User: The target is an ABM domain-containing protein.

Target sequence: MTINVVATIPLDPARAAEAGPALAELAAASAEDEGCLRYDVYPSASVPGTYVTIEEWRAQEDLDAHMSQPHVAKAFEVAGPLLAGEVVIHVLGAL

Starting nanobody: DVQLVESGGGLVQPGGSLRLSCAASGFTDEIPIMGWFRQAPGKEREFIGAIIVKGGIPFYAVSEKGRFTISRDNSKNTLYLQMNSLRPEDTAVYYCAALVLSKEEETIKLYWGQGTLVTVSS

Predicted structure:
Amino acid sequence: MTINVVATIPLDPARAAEAGPALAELAAASAEDEGCLRYDVYPSASVPGTYVTIEEWRAQEDLDAHMSQPHVAKAFEVAGPLLAGEVVIHVLGAL
Amino acid sequence: DVQLVESGGGLVQPGGSLRLSCAASGFTDEIPIMGWFRQAPGKEREFIGAIIVKGGIPFYAVSEKGRFTISRDNSKNTLYLQMNSLRPEDTAVYYCAALVLSKEEETIKLYWGQGTLVTVSS
């Protein structure tokens, strides 16, 4: 059974657009990670400055390894200084 | 309880060298990435480089010209920035940062040190 994930990335609303290209690159590169079945990033239409990921992973160990990838470090370069709060990672269960 | 503490800043002449340290203490959660930033007066915070802690792999800003080297001592949980051939334009407050992953809380939080001042002047 695959693992579905939604993460919220709260950035400073005044500067969040600056991170858009870097987060798009994160999504494209993450989609090629071992065990990644889906990785999309969207700006929230409801909460200014927040980006949301929609992810699917083959197994928990693939998700765990993702945090050590170079493209995550590259996203940290741009988005890290703009964080307005904690990134929340929802690992989704089944109904 | 968690802290990042930078040290090693000071006054140095152009062409000189400095080694900055960042000691991480009190962290019980995983730290996949640590990095260095700087902020010159009146400018935005600028990325210098980071290290992927697993494997010890550094990566640098595209604009970095090879004068700076990032390394980490795993046994002391300390990040280093070796700066060579310093120029007046390198004058800035230098900040250590860490991305901290808590699987139990399902969060990623960015921690910043208080910074260490580097002044490059004749």

Advisor: All structures and binding effects here are computed from modelled interfaces, not measured.

User: Numbering each chain sequentially, the first trial is I108→L in the binder's CDR3. I108 touches target M67, V87 and I89, and hydrogen-bonds to V87 backbone to backbone. What happens?

Advisor: Predicted affinity rises, and this becomes the template for further mutations. Leucine keeps the backbone bond and the contacts with target M67 and V87. It gains no partner, so its shape may simply fit better.

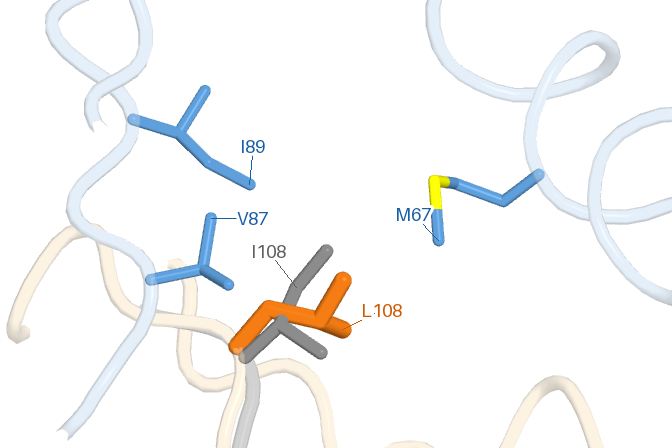
I108→L beside target M67, V87 and I89, with the old side chain gray, the new one orange and target residues blue. Each close-up shows one of several predicted models, with close polar atoms joined by dashes; the description keeps to bonds found in a majority of the models.

User: What about A50→R, I52→Q and E106→D? A50 has no stable contact, I52 rests on target S68 and P70, and E106 pairs with target I89 through the backbone.

Advisor: The variant ranks far lower, and the template stays. No reliable binding pose emerges, so contacts cannot explain the loss.

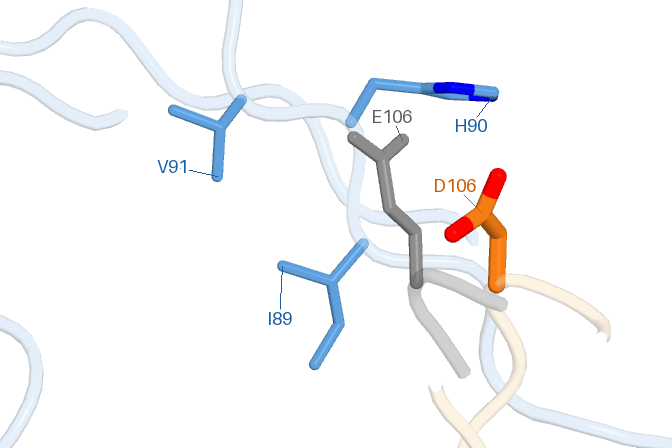
E106→D overlaid on the template's pose, near target I89, H90 and V91.

User: And F59→Y, E106→M and K109→R? F59 grazes target A73, E106 has its backbone bond, and K109 forms a salt bridge with target E86.

Advisor: This comes out ahead in the prediction, and all three mutations enter the template. Y59 lies against target A73 and K74 and hydrogen-bonds to E77. M106 keeps the backbone bond and adds packing on target I89, while R109 touches E86 without the bridge. The added hydroxyl or methionine's nonpolar chain may help, but neither is tested alone.

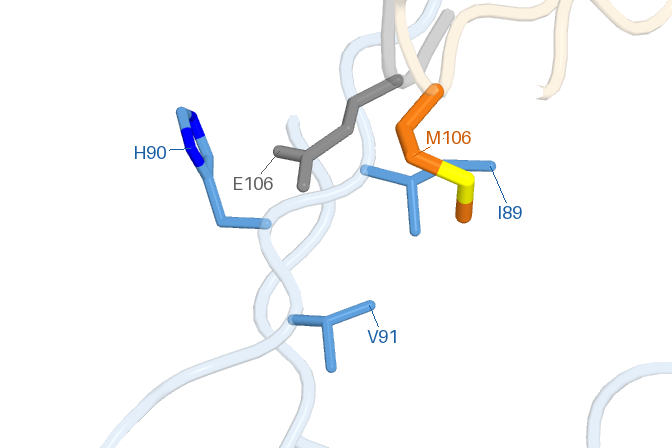
E106→M beside target I89, H90 and V91.

User: How do I52→L, Y59→W and L99→F fare? On the target, I52 touches S68, P70 and A73, Y59 meets A73, K74 and E77, and L99 touches F76.

Advisor: Predicted affinity falls sharply. L52 retains only target S68, and W59 only A73, losing the hydrogen bond. F99 still meets target F76, but binder F47 and A50 lose it, suggesting that the new shapes unsettle packing along the target helix.

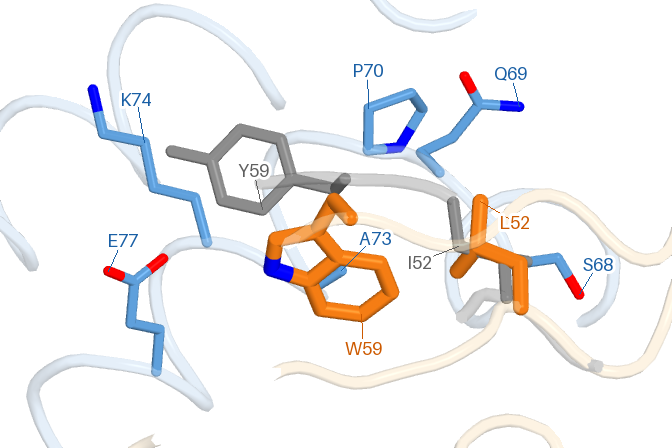
I52→L and Y59→W near target S68, P70, A73 and E77.

User: What of E105→H with M106→Y? E105 sits near the like-charged target E86, and M106 lies against target I89.

Advisor: The pair ranks lower. H105 makes no lasting contact, while Y106 keeps the backbone bond and touches target I89 and V91. Less repulsion and more packing look favorable, so the contacts leave this unexplained.

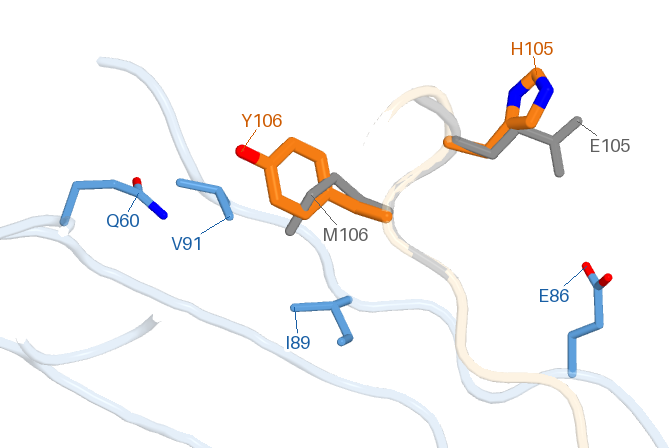
E105→H and M106→Y near target E86, I89 and V91.

User: Binder R109 touches target E86. Does reverting it, R109→K, matter?

Advisor: The ranking is about level, and the template keeps arginine. Lysine also touches target E86, which suggests the earlier gain comes from binder Y59, M106 or both.

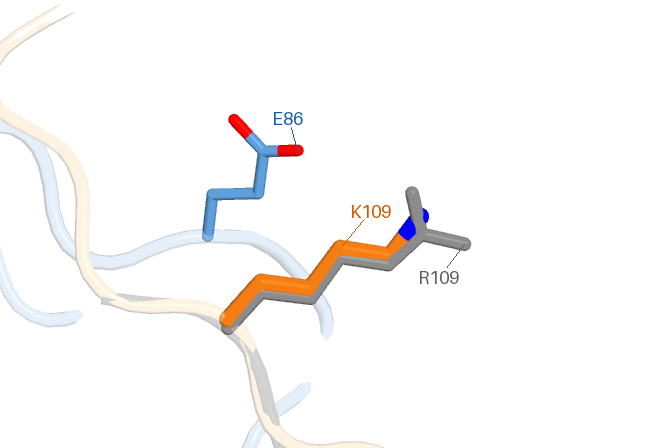
R109→K beside target E86.

User: How about I52→H and K54→Y in CDR2? I52 spans target S68, P70 and A73, while K54 only brushes S68.

Advisor: They come out behind in the prediction. H52 hydrogen-bonds to the target backbone at M67 and Q69 but loses P70, Y54 remains marginal, and binder P32 loses target M67. The polar bonds apparently do not repay the lost packing.

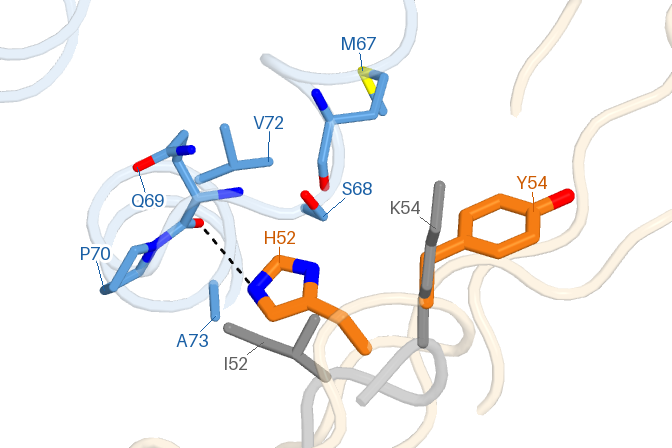
I52→H and K54→Y near target M67, S68, Q69 and P70.

User: And I52→W, Y59→W and T107→L? On the target, I52 covers S68, P70 and A73, Y59 bonds to E77, and T107 touches E86 and V88.

Advisor: This trial ranks much lower. W52 reaches target Q69 but loses P70, W59 loses K74 and E77, and L107 keeps threonine's partners. The tryptophans may be too bulky here, although neither is isolated.

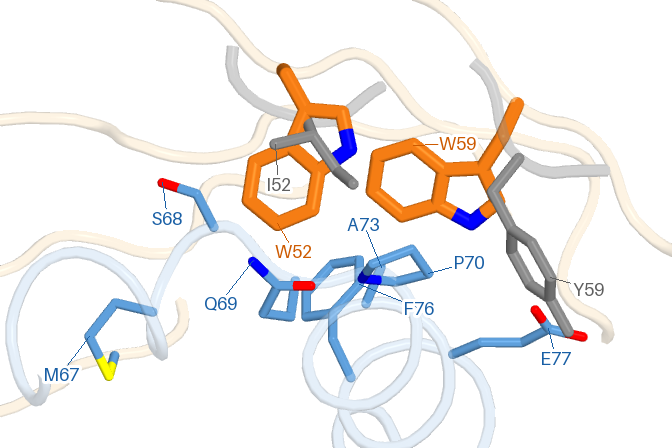
I52→W and Y59→W near target S68, P70, A73 and E77.

User: What do G35→I and I52→L do? G35 skims target F76, and I52 sits against target S68, P70 and A73.

Advisor: There is a large fall in predicted affinity. L52 trades target A73 for Q69. I35 hardly engages target F76, and binder I33, F37 and F47 all lose it. A side chain in glycine's place may crowd the pocket receiving that ring.

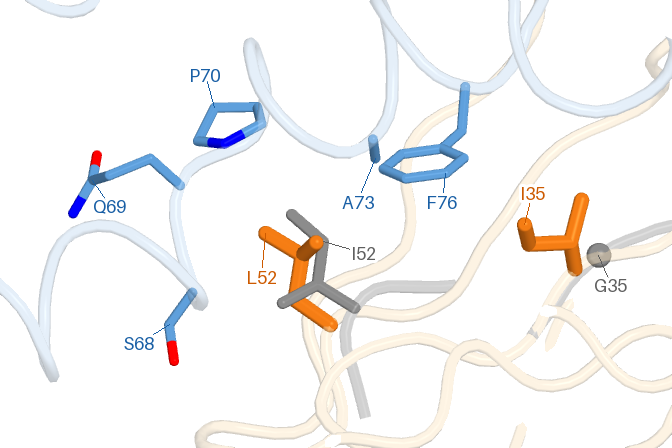
G35→I and I52→L near target S68, P70, A73 and F76.

User: How about I33→N, K54→R and L101→V? I33 contacts target V72, A73 and F76, while K54 and L101 just graze target S68 and I89, respectively.

Advisor: The variant comes out far behind in the prediction and cannot be placed confidently on the target. Making position 33 polar beside a hydrophobic patch is a plausible cause, but the effects cannot be separated.

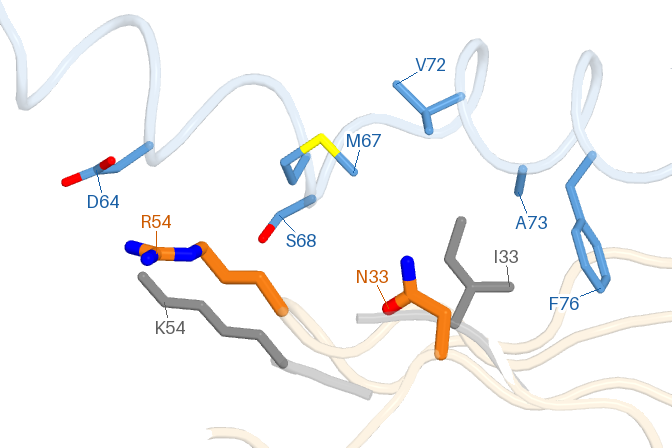
I33→N and K54→R overlaid on the template's pose, near target S68, V72, A73 and F76.

User: What about L101→Y with T107→V? L101 scarcely reaches target I89, and T107 rests on target E86 and V88.

Advisor: The pair ranks higher and joins the template. Y101 lies against target D64, M67 and I89 and hydrogen-bonds to D64. V107 keeps threonine's partners, while binder R109 gains a salt bridge to target E86. Tyrosine's ring and hydroxyl seem suited to this partly nonpolar, partly acidic patch, though valine may contribute.

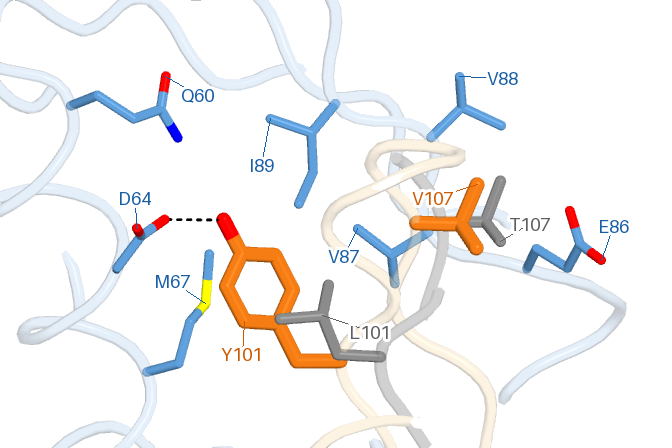
L101→Y and T107→V near target D64, M67, E86, V88 and I89.

User: And Y101→E with M106→F? Y101 engages target D64, M67 and I89, and M106 also touches I89.

Advisor: Predicted affinity falls. E101 merely brushes target M67, and F106 keeps the backbone bond without packing against I89. Lost packing probably matters, and target D64 may repel the glutamate.

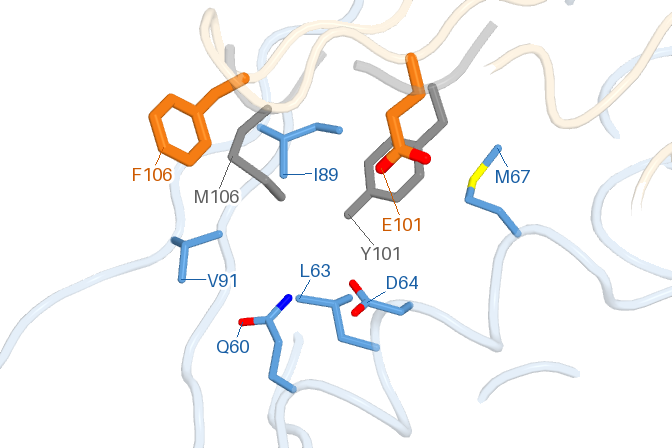
Y101→E and M106→F near target D64, M67 and I89.

User: What does Y101→R do alone, replacing that ring against target D64, M67 and I89?

Advisor: It ranks far lower. Arginine forms a salt bridge with target D64 and touches M67, but both it and binder M106 lack packing on I89. A complementary charge seems a poor substitute for tyrosine's fit.

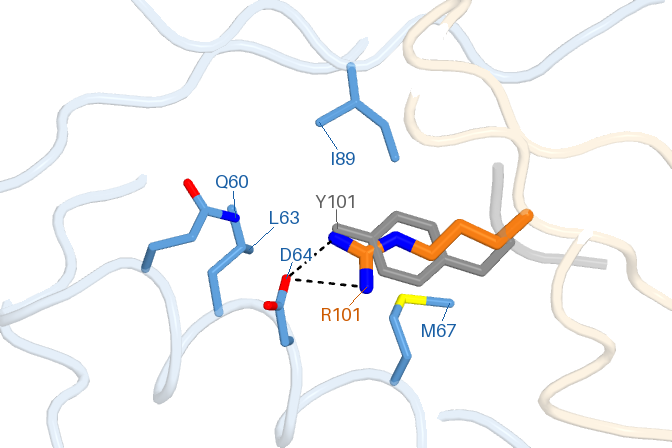
Y101→R beside target D64, M67 and I89.

User: In CDR1, P32 touches target M67 and S68. How does P32→Y fare?

Advisor: Predicted affinity falls steeply. Y32 hydrogen-bonds to the backbone of target M67 and touches M67 and V72, but binder I33 loses V72 and binder I52 trades P70 for A73. The ring may displace its neighbors, or the loop may need proline's rigidity.

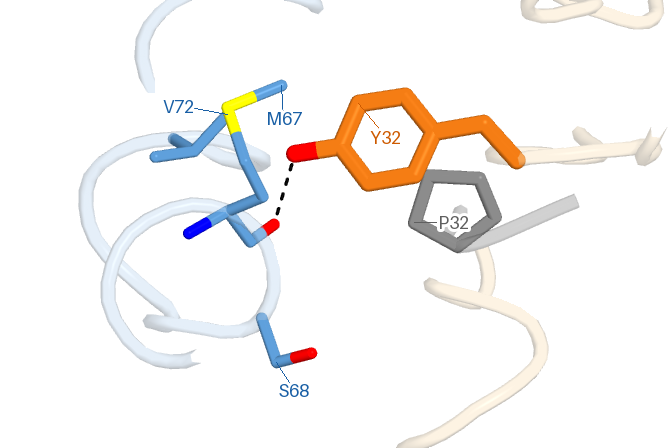
P32→Y beside target M67, S68 and V72.

User: What of L99→F, V107→I and R109→W? On the target, L99 touches F76, V107 touches E86 and V88, and R109 bridges to E86.

Advisor: The prediction puts them far behind. F99 adds target V72, but binder I33, A50 and A97 lose target F76. I107 loses target V88, and W109 cannot form the salt bridge. Both trials containing L99→F strip contacts from target F76, which suggests crowding.

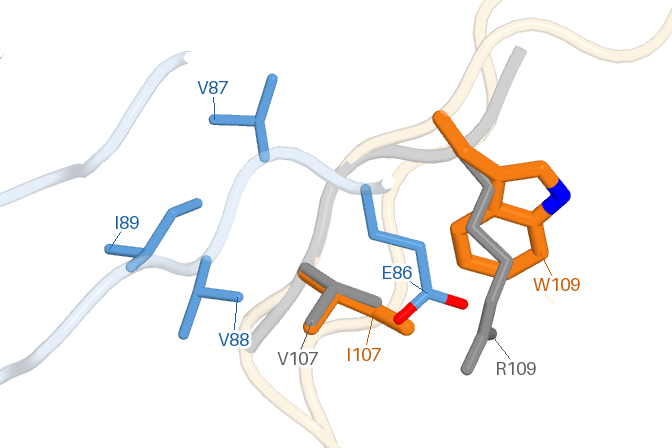
V107→I and R109→W near target E86 and V88.

User: And V107→I with R109→S, starting from those same contacts with target E86 and V88?

Advisor: Predicted affinity is essentially unchanged, so the template stands. I107 keeps both partners, and S109 hydrogen-bonds to target E86. The salt bridge looks dispensable, and the preceding loss more likely reflects binder F99 or W109.

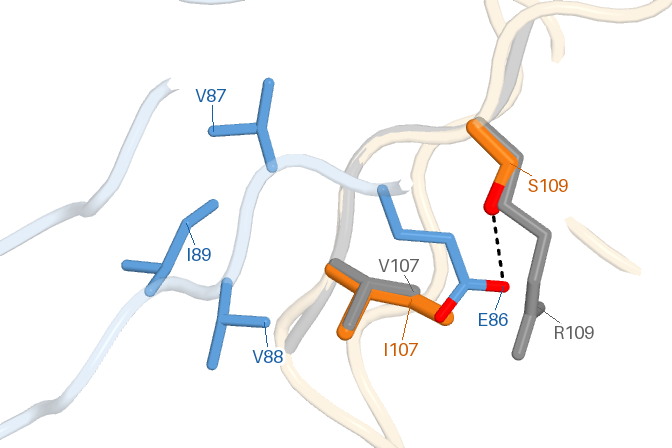
V107→I and R109→S near target E86 and V88.

User: Binder K103 rests against target D64. What happens with K103→W?

Advisor: It ranks much lower. Tryptophan still touches target D64, but binder Y101 loses both its hydrogen bond and its packing there. The large ring probably intrudes on tyrosine's site.

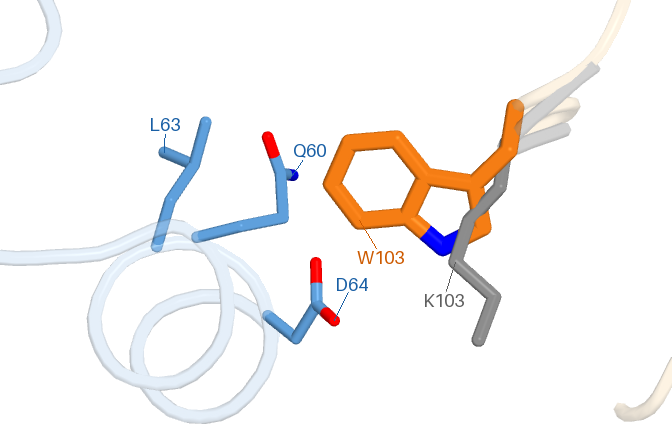
K103→W beside target Q60, L63 and D64.

User: Which design is best overall, and what does this target want?

Advisor: The template carrying F59→Y, L101→Y, E106→M, T107→V, I108→L and K109→R ranks far higher than the start, with a confidently predicted interface.

Its sequence: DVQLVESGGGLVQPGGSLRLSCAASGFTDEIPIMGWFRQAPGKEREFIGAIIVKGGIPYYAVSEKGRFTISRDNSKNTLYLQMNSLRPEDTAVYYCAALVYSKEEMVLRLYWGQGTLVTVSS

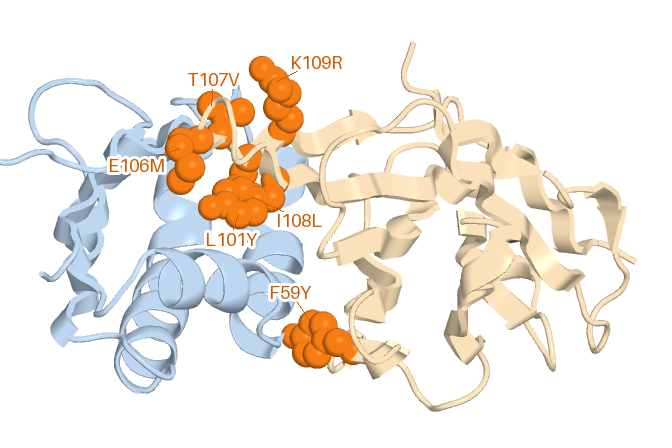
The whole complex, with the target pale blue, the binder pale orange and mutated side chains as orange spheres.

The predictions favor a snug hydrophobic pocket for target F76, lined by binder I33, F37, F47, L99 and L110, with small residues at 35 and 50. They favor tyrosines at 59 and 101, which combine packing with hydrogen bonds to target E77 and D64. Binder M106 and L108 add nonpolar packing to backbone pairing with target I89 and V87, while P32 and I52 appear worth keeping against the target's M67 to P70 stretch. Binder position 107 accepts valine or isoleucine, and 109 accepts arginine, lysine or serine.

The predictions disfavor large rings at binder positions 32 and 103 and a charged residue at 101. Less certainly, since these mutations come in combinations, they also disfavor a polar residue at 33, tryptophan at 59, and aromatics at 52, 99 or 106.